Client: What surface of the target does this binder cover? The target is UMP-CMP kinase from Plagiorchiida, and the binder is an 80-residue minibinder.

Target sequence: MKNGSIVPAKVTCGLLHQAMVDGFKHNGCTNYLIDGFPRNDDNRTCWEEEMNSKAAVRRVIVLDCPDDICVKRCMGRGLGRIDDNQETLQRRLRQFKEQCVPVIQFYEAKGLVSRIDASTSMEEMFVQLKKIVEEYRL

Starting binder: MTEIEKIFKKYPPEVYIDHEYNIVPFPVKSKSKKPVVIIIKNKYNYLYDEDDPESRKYRIKILLQLAYLLIKKYEEEENQ

Backbone model:
Amino acid sequence: MKNGSIVPAKVTCGLLHQAMVDGFKHNGCTNYLIDGFPRNDDNRTCWEEEMNSKAAVRRVIVLDCPDDICVKRCMGRGLGRIDDNQETLQRRLRQFKEQCVPVIQFYEAKGLVSRIDASTSMEEMFVQLKKIVEEYRL
Amino acid sequence: MTEIEKIFKKYPPEVYIDHEYNIVPFPVKSKSKKPVVIIIKNKYNYLYDEDDPESRKYRIKILLQLAYLLIKKYEEEENQ
């Protein structure tokens, strides 16, 4: 609801940077997991402009799931939402492809993308995550 | 107490939940001169509104599993 409105990407980058500064102050943390940003190529461009000197993207982990399985999982949950029908979900999947795939392609060209099969169980996904952590010495 | 609970008691994750993103800091041995970021891309985040509790639980569970793996590896290296 309050999303989809325009929050300037520079504002979001500033908030992410402040969270990193705070994490360092509180715990000496220098490593961060980010989910949900960048959502599109404009976000990614802004991140590269604002954050390139402040943080290094080590890896991008893509939770890969065939669209039909995603739709079945959403519809099978029975959440009673009016927008949990197949047509609405297909439209949202097209939006994902249009908005998010260019971000993934950017990092893939840099060799930074690792994919896991998110059609599997949470336990199987954990095994896949473990392999990525070991392989790239994250 | 489970192994995950023990690890997170010693290294509590901070989860910032805002409109469109989550961030989880975790400790590593201090050899980097600037912060390192791992980005997670999840198509389920686009299938639900950002306020959907099931999507939020799923996203957080993945983030915490990854944080656990990273912290556990850090501790294993420290004990060697």

Consultant: It covers the target's strands around Leu33 and Ile61, pairing with them through backbone hydrogen bonds, while its helices reach target Phe96 and Phe126. All structures and binding outcomes here are computed, with no measurements behind them.

Client: How would the binder replacement asparagine 42 to glutamine change the interaction?

Consultant: It likely wouldn't, by the predictions. Either amide rests against target Leu63, so the extra length seems to add little. The starting design remains the current lead, the basis for the next step.

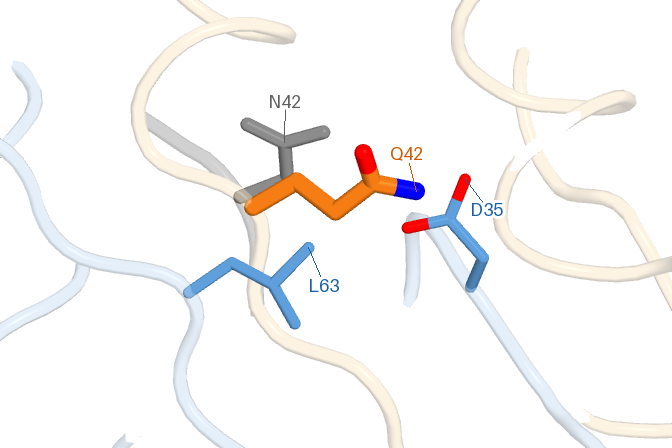
Asparagine 42 to glutamine, with the old side chain gray, the new one orange, and target Asp35 and Leu63 blue. Throughout, dashed lines are the polar contacts of just the one model drawn; the text counts only contacts that most of the models share.

Client: What consequence does proline 25 to glycine have?

Consultant: Predicted binding becomes much stronger, making this the current lead. Proline lies against target Cys29 and Tyr32, which glycine only grazes, but neighboring binder Phe26 gains a backbone hydrogen bond with target Thr30. Removing proline's rigid ring plausibly lets this strand pair better.

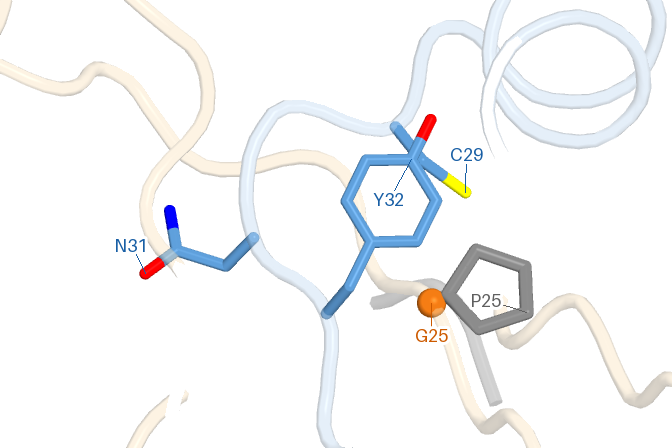
Proline 25 to glycine, beside target Cys29, Asn31 and Tyr32.

Client: Should isoleucine 39 to phenylalanine keep, gain or lose binding?

Consultant: It is expected to keep it. This strand residue retains its contacts, including target Pro38, Val57 and Tyr107, and adds Ile34, Phe37 and Trp47. The pocket apparently accepts a ring without rewarding it, so isoleucine stays.

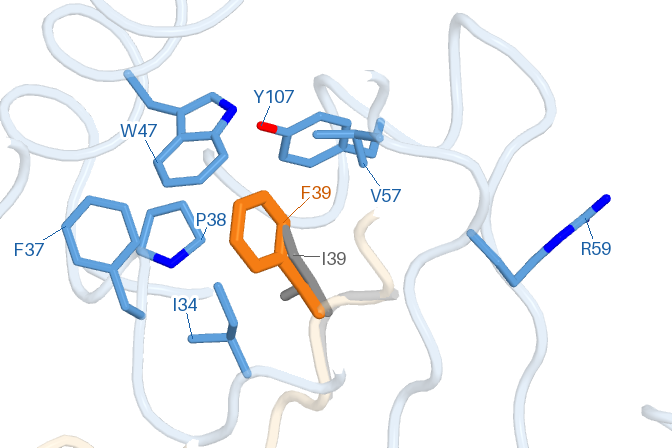
Isoleucine 39 to phenylalanine, among target Ile34, Phe37, Trp47 and Tyr107.

Client: With isoleucine 23 to aspartate, lysine 43 to isoleucine and leucine 66 to isoleucine, is the complex more or less stable?

Consultant: About equally stable as modelled, so none is kept. On its strand, binder Asp23 retains target Ile34 but loses Leu16 and Tyr32. In the helices, Ile43 gives up a salt bridge to target Asp67 and gains a backbone bond with target Leu63, while Ile66 trades target Ile61 for Leu129. Gains may offset losses.

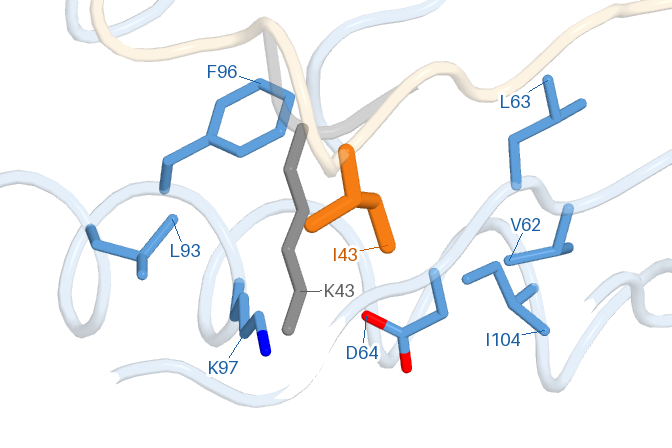
Lysine 43 to isoleucine, near target Leu63, Asp64, Phe96 and Lys97.

Client: Does tyrosine 16 to lysine with valine 28 to serine bind tighter or looser than the current lead?

Consultant: Neither; predicted affinity matches, and the lead stands. Strand position 16 moves from target Asp22, Gly23 and Asn27 to Ala19. In the binder's loop, Ser28 exchanges packing against target Asn31 for a further hydrogen bond to Thr30.

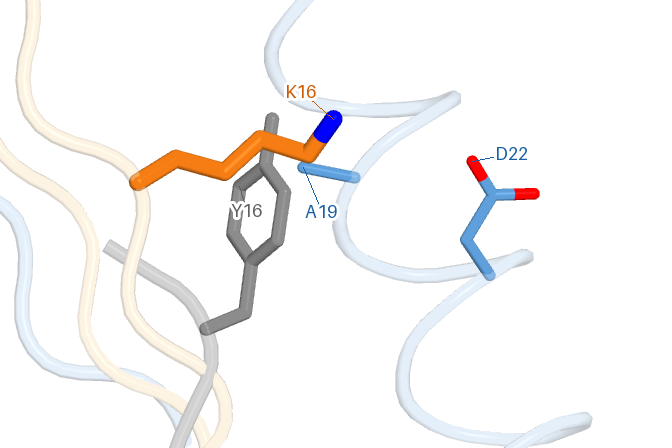
Tyrosine 16 to lysine near target Ala19 and Asp22, with the old binder laid onto the new pose.

Client: Are isoleucine 39 to valine, asparagine 45 to serine and arginine 59 to asparagine together affinity-enhancing or reducing?

Consultant: They are expected to be reducing, and are dropped. The smaller Val39 no longer reaches target Pro38, Val57 or Tyr107. Binder helix residues Ser45 and Asn59 both hydrogen-bond to target Asp35, but arginine's salt bridge is gone. Lost packing or lost charge pairing could be responsible.

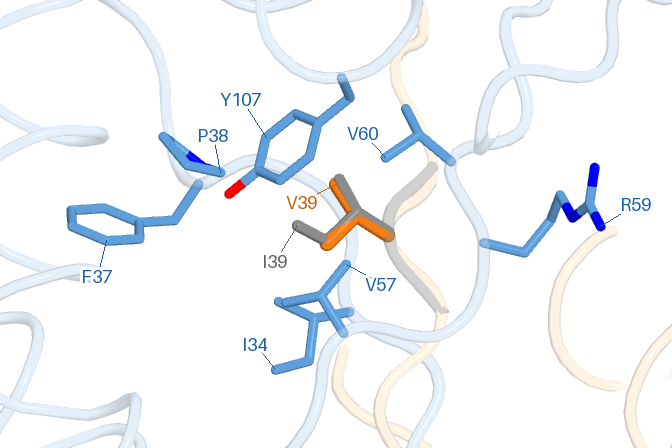
Isoleucine 39 to valine, among target Pro38, Val57, Val60 and Tyr107.

Client: How would tyrosine 16 to asparagine, valine 37 to leucine and tyrosine 74 to valine change the interaction?

Consultant: No change is predicted, and none carries forward. Binder Leu37 keeps its strand pairing and hydrophobic neighbors such as target Ile34 and Trp47. Binder Asn16 makes little contact, and helix position 74 lets go of target Asn31 and Leu138, suggesting both tyrosines are dispensable here.

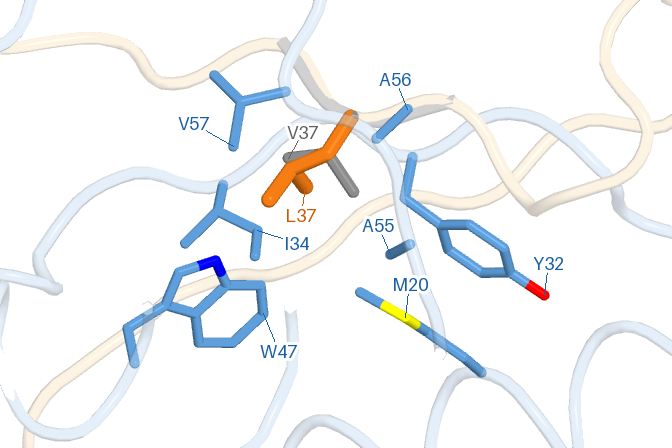
Valine 37 to leucine, among target Tyr32, Ile34, Trp47 and Val57.

Client: What do lysine 41 to alanine and leucine 47 to valine do to binding?

Consultant: Computed binding becomes stronger, and both enter the current lead. Binder Ala41 keeps its strand pairing with target Ile61 and Leu63, but loses lysine's contacts with Pro38 and Cys100. In the helix, Val47 retains target Leu93 while leaving Cys70, Cys74 and Leu89. Binder Lys43 gains a backbone bond with target Leu63, so smaller side chains may let this segment settle, though neither replacement can be credited alone.

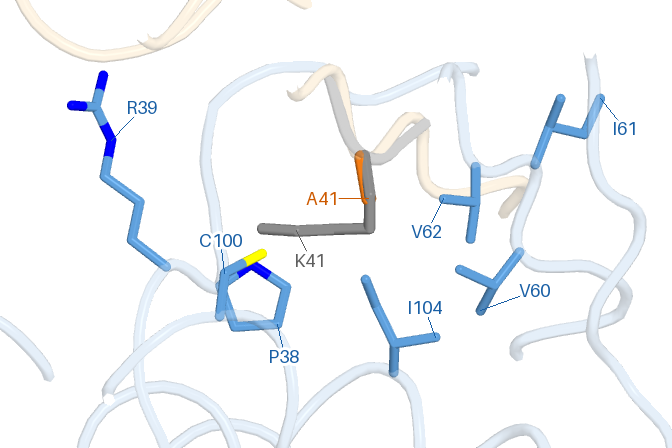
Lysine 41 to alanine, near target Pro38, Val62, Cys100 and Ile104.

Client: Is valine 36 to tyrosine likely to keep, gain or lose binding?

Consultant: To keep it, the predictions say. The strand's backbone bonds with target Thr30 and Tyr32 persist, and the ring adds contact with Asn31 and Ala56 to no evident benefit. Valine stays.

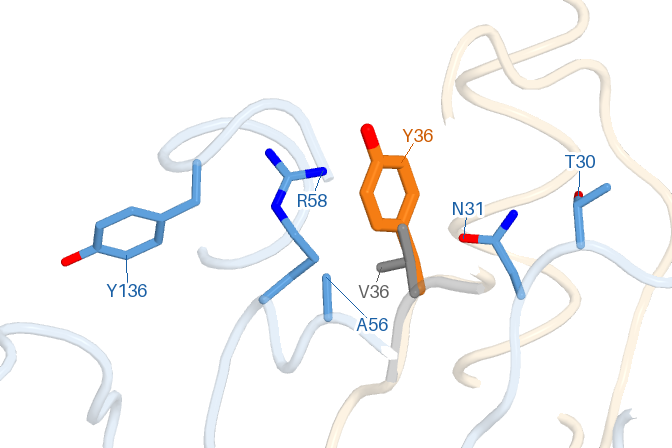
Valine 36 to tyrosine, beside target Asn31, Ala56 and Arg58.

Client: Would valine 28 to tyrosine, isoleucine 39 to tryptophan and isoleucine 40 to arginine make the complex more or less stable?

Consultant: Far less stable in the model, so they are discarded. Binder Tyr28 loses the backbone bond to target Thr30. Positions 39 and 40 swap partners: Trp39 leaves its pocket and pairs with target Ile34, while Arg40 leaves Ile34 to pair with target Ile61. Bulk and charge may be displacing the strand, but their effects aren't separated.

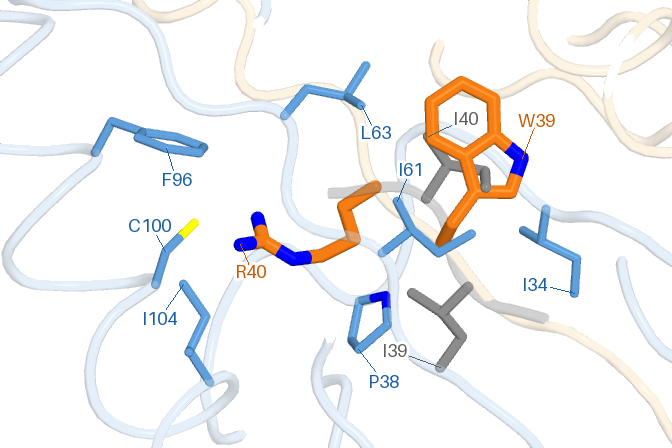
Isoleucine 39 to tryptophan and isoleucine 40 to arginine, among target Ile34, Ile61, Leu63 and Cys100.

Client: Is binding tighter or looser with tyrosine 21 to lysine, isoleucine 39 to phenylalanine and tyrosine 46 to tryptophan?

Consultant: Neither; computed affinity matches the current lead, which stays. Loop position 21 trades target Thr12, Leu16 and Gly36 for Leu15 and Ala19. Binder Phe39 again fills its pocket, and Trp46 extends from target Arg39 to Gln95, Phe96 and Cys100. Losing the loop's tyrosine could mask a gain.

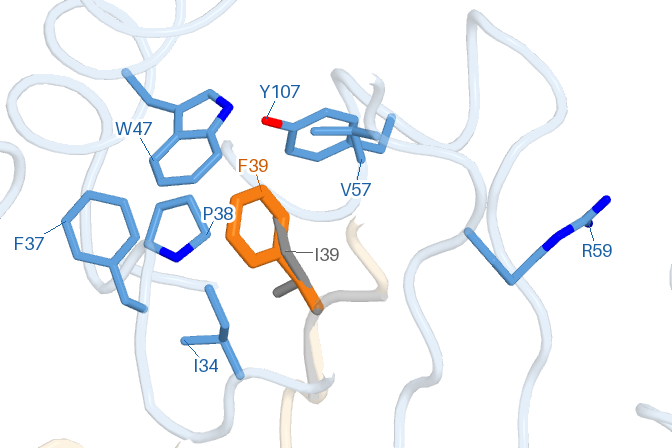
Isoleucine 39 to phenylalanine, near target Phe37, Pro38 and Trp47.

Client: Should phenylalanine 26 to methionine, lysine 34 to arginine and alanine 41 to glutamine enhance or reduce affinity?

Consultant: They are expected to do neither, and aren't kept. Binder Met26 still lies against target Leu33 but loses the backbone bond with Thr30. The loop's Arg34 adds a hydrogen bond to target Ala55, and Gln41 restores one to target Pro38, without net benefit.

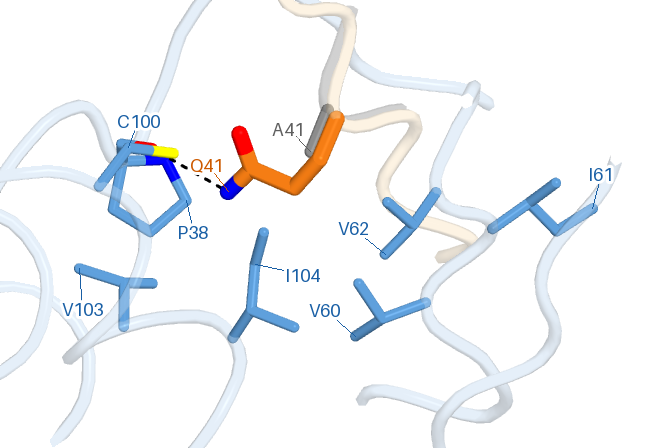
Alanine 41 to glutamine, near target Pro38, Val62 and Ile104.

Client: How would tyrosine 46 to asparagine, tyrosine 68 to arginine and glutamate 77 to aspartate alter the interaction?

Consultant: As modelled, they likely wouldn't, so the lead holds. Among these helix positions, 46 shifts from target Arg39 to Phe96, 68 releases target Phe126, and 77 loses a faint contact with target Leu138. The old contacts seem to contribute little.

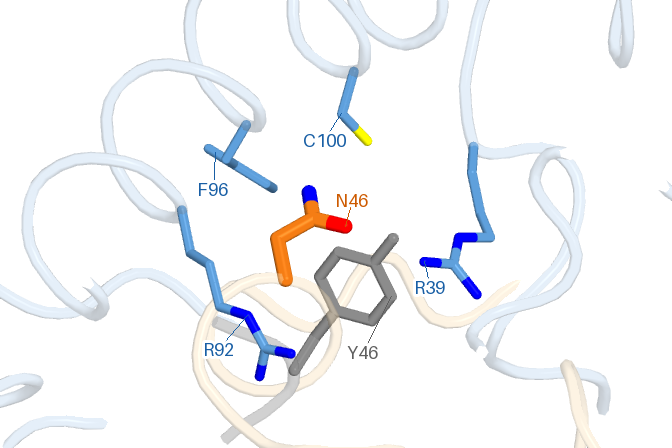
Tyrosine 46 to asparagine near target Arg39 and Phe96, with the old binder laid onto the new pose.

Client: What follows from asparagine 22 to arginine?

Consultant: Predicted binding is unchanged, and asparagine stays. Arginine keeps the strand's backbone bond with target Asp35 and adds a salt bridge to it, but also approaches target Arg39. Repulsion may cancel the attraction.

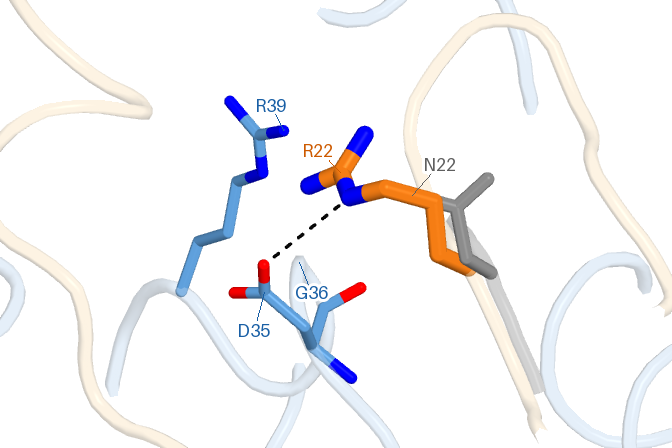
Asparagine 22 to arginine, beside target Asp35, Gly36 and Arg39.

Client: With tyrosine 16 to glutamate, valine 24 to proline and leucine 70 to tyrosine, is binding kept, gained or lost?

Consultant: A large loss is predicted, so all are dropped. Binder Glu16 loses target Ala19 and Gly23, and helix position 70 moves from target Val133 and Tyr136 to Asn31 and Leu138. Binder Pro24 loses the strand's backbone bond with target Leu33. Proline has no amide hydrogen to donate, making it a plausible but unproven cause.

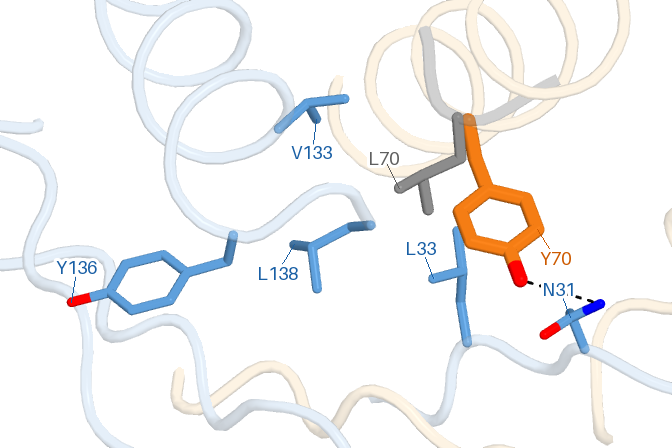
Leucine 70 to tyrosine, among target Asn31, Val133, Tyr136 and Leu138.

Client: If asparagine 42 to isoleucine and alanine 67 to phenylalanine go in, is the complex more or less stable?

Consultant: Much less stable, by prediction, and neither is kept. Binder Ile42 only brushes target Leu63, where asparagine packs, and neighboring Ala41 loses target Ile104. Helix position 67 hardly meets target Leu33 with either side chain. The strand may shift, but the contacts don't explain so large a drop.

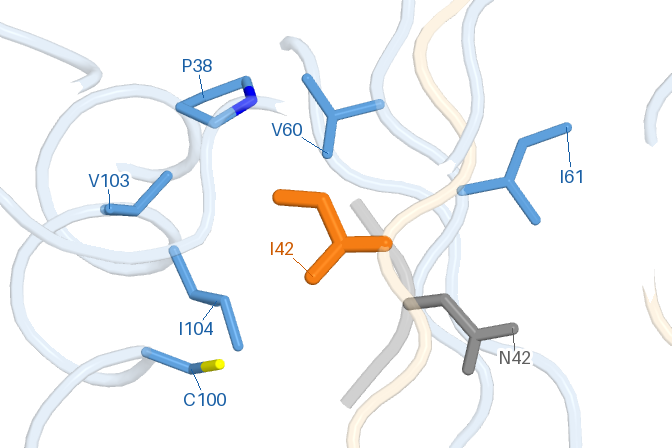
Asparagine 42 to isoleucine near target Ile61, Cys100 and Ile104, with the old binder laid onto the new pose.

Client: Do isoleucine 39 to phenylalanine, aspartate 49 to proline and leucine 69 to glutamine give a tighter or looser binder?

Consultant: Neither; modelled affinity is level, so the lead stays. Binder Phe39 broadens its packing as before, and loop position 49 goes from grazing target Arg92 to touching Asp83. In the helix, Gln69 exchanges some hydrophobic packing for hydrogen bonds to the backbone of target Phe126 and Lys130.

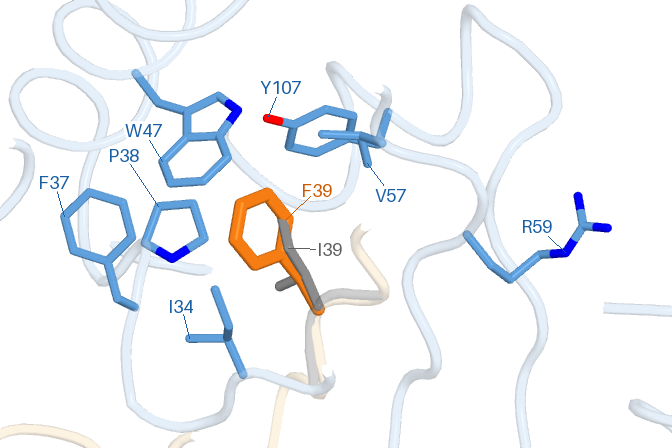
Isoleucine 39 to phenylalanine, beside target Ile34, Trp47 and Val57.

Client: Are isoleucine 23 to valine, tyrosine 46 to tryptophan and glutamate 50 to proline enhancing or reducing?

Consultant: They are expected to enhance affinity, and join the current lead. Binder Val23 keeps target Tyr32 and Ile34 but releases Ala19 and Met20. The loop's Pro50 forfeits a salt bridge to target Arg39, while Trp46 keeps that arginine and adds target Gln95, Phe96, Gln99 and Cys100. The broader ring may help, but it brings no gain in its earlier combination, so the credit belongs to the set.

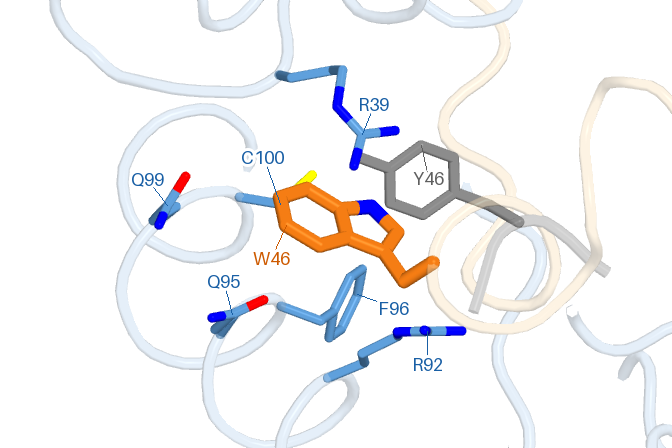
Tyrosine 46 to tryptophan, among target Arg39, Gln95, Phe96, Gln99 and Cys100.

Client: How would tyrosine 44 to leucine, tyrosine 74 to histidine and glutamate 77 to leucine change the interaction?

Consultant: They are predicted to leave it unchanged, and aren't adopted. Binder Leu44 keeps only target Cys70, losing hydrogen bonds to Arg73 and Ala118. Binder His74 loses target Asn31, and both it and Leu77 merely skim target Leu138. These helix contacts appear expendable.

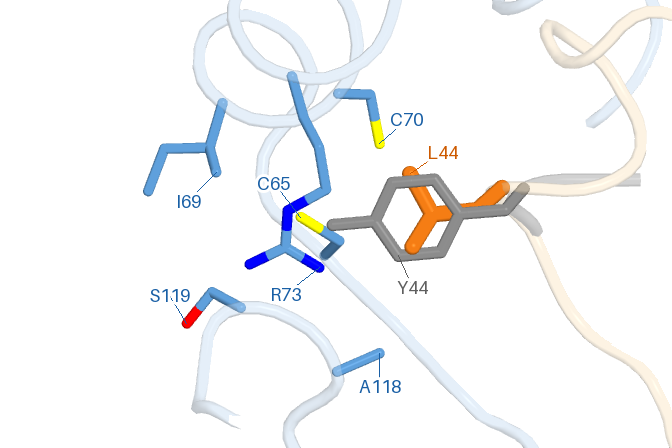
Tyrosine 44 to leucine, near target Cys70, Arg73 and Ala118.

Client: Which design comes out best?

Consultant: The current lead, predicted to bind far better than the start. It carries proline 25 to glycine, lysine 41 to alanine, leucine 47 to valine, isoleucine 23 to valine, tyrosine 46 to tryptophan and glutamate 50 to proline.

Final binder: MTEIEKIFKKYPPEVYIDHEYNVVGFPVKSKSKKPVVIIIANKYNWVYDPDDPESRKYRIKILLQLAYLLIKKYEEEENQ

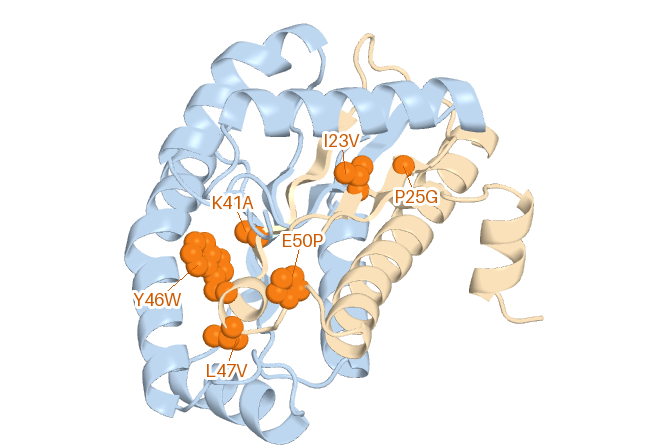
The final complex, target pale blue and binder pale orange, with side chains that differ from the start as orange spheres.

Client: What does this target want from a binder?

Consultant: The predictions favor intact backbone pairing, through binder positions 22 to 26 and 36 to 41, with the target's strands around Leu33 and Ile61. They prefer glycine to proline at 25, and accept valine or leucine at 37 and isoleucine or phenylalanine at 39. Small side chains at 41 and 47 are favored as a pair, and tryptophan at 46 alongside Val23 and Pro50. The best design also keeps binder Arg59 paired with target Asp35, and a hydrophobic helix face at 62, 66 and 70.

They disfavor combinations that put proline at 24, shrink 39 while removing Arg59, crowd 39 and 40 with tryptophan and arginine, or join isoleucine at 42 with phenylalanine at 67, though none of these replacements is isolated. Extra side-chain contacts alone often leave predicted binding unchanged, so preserving the strand pairing appears to matter most.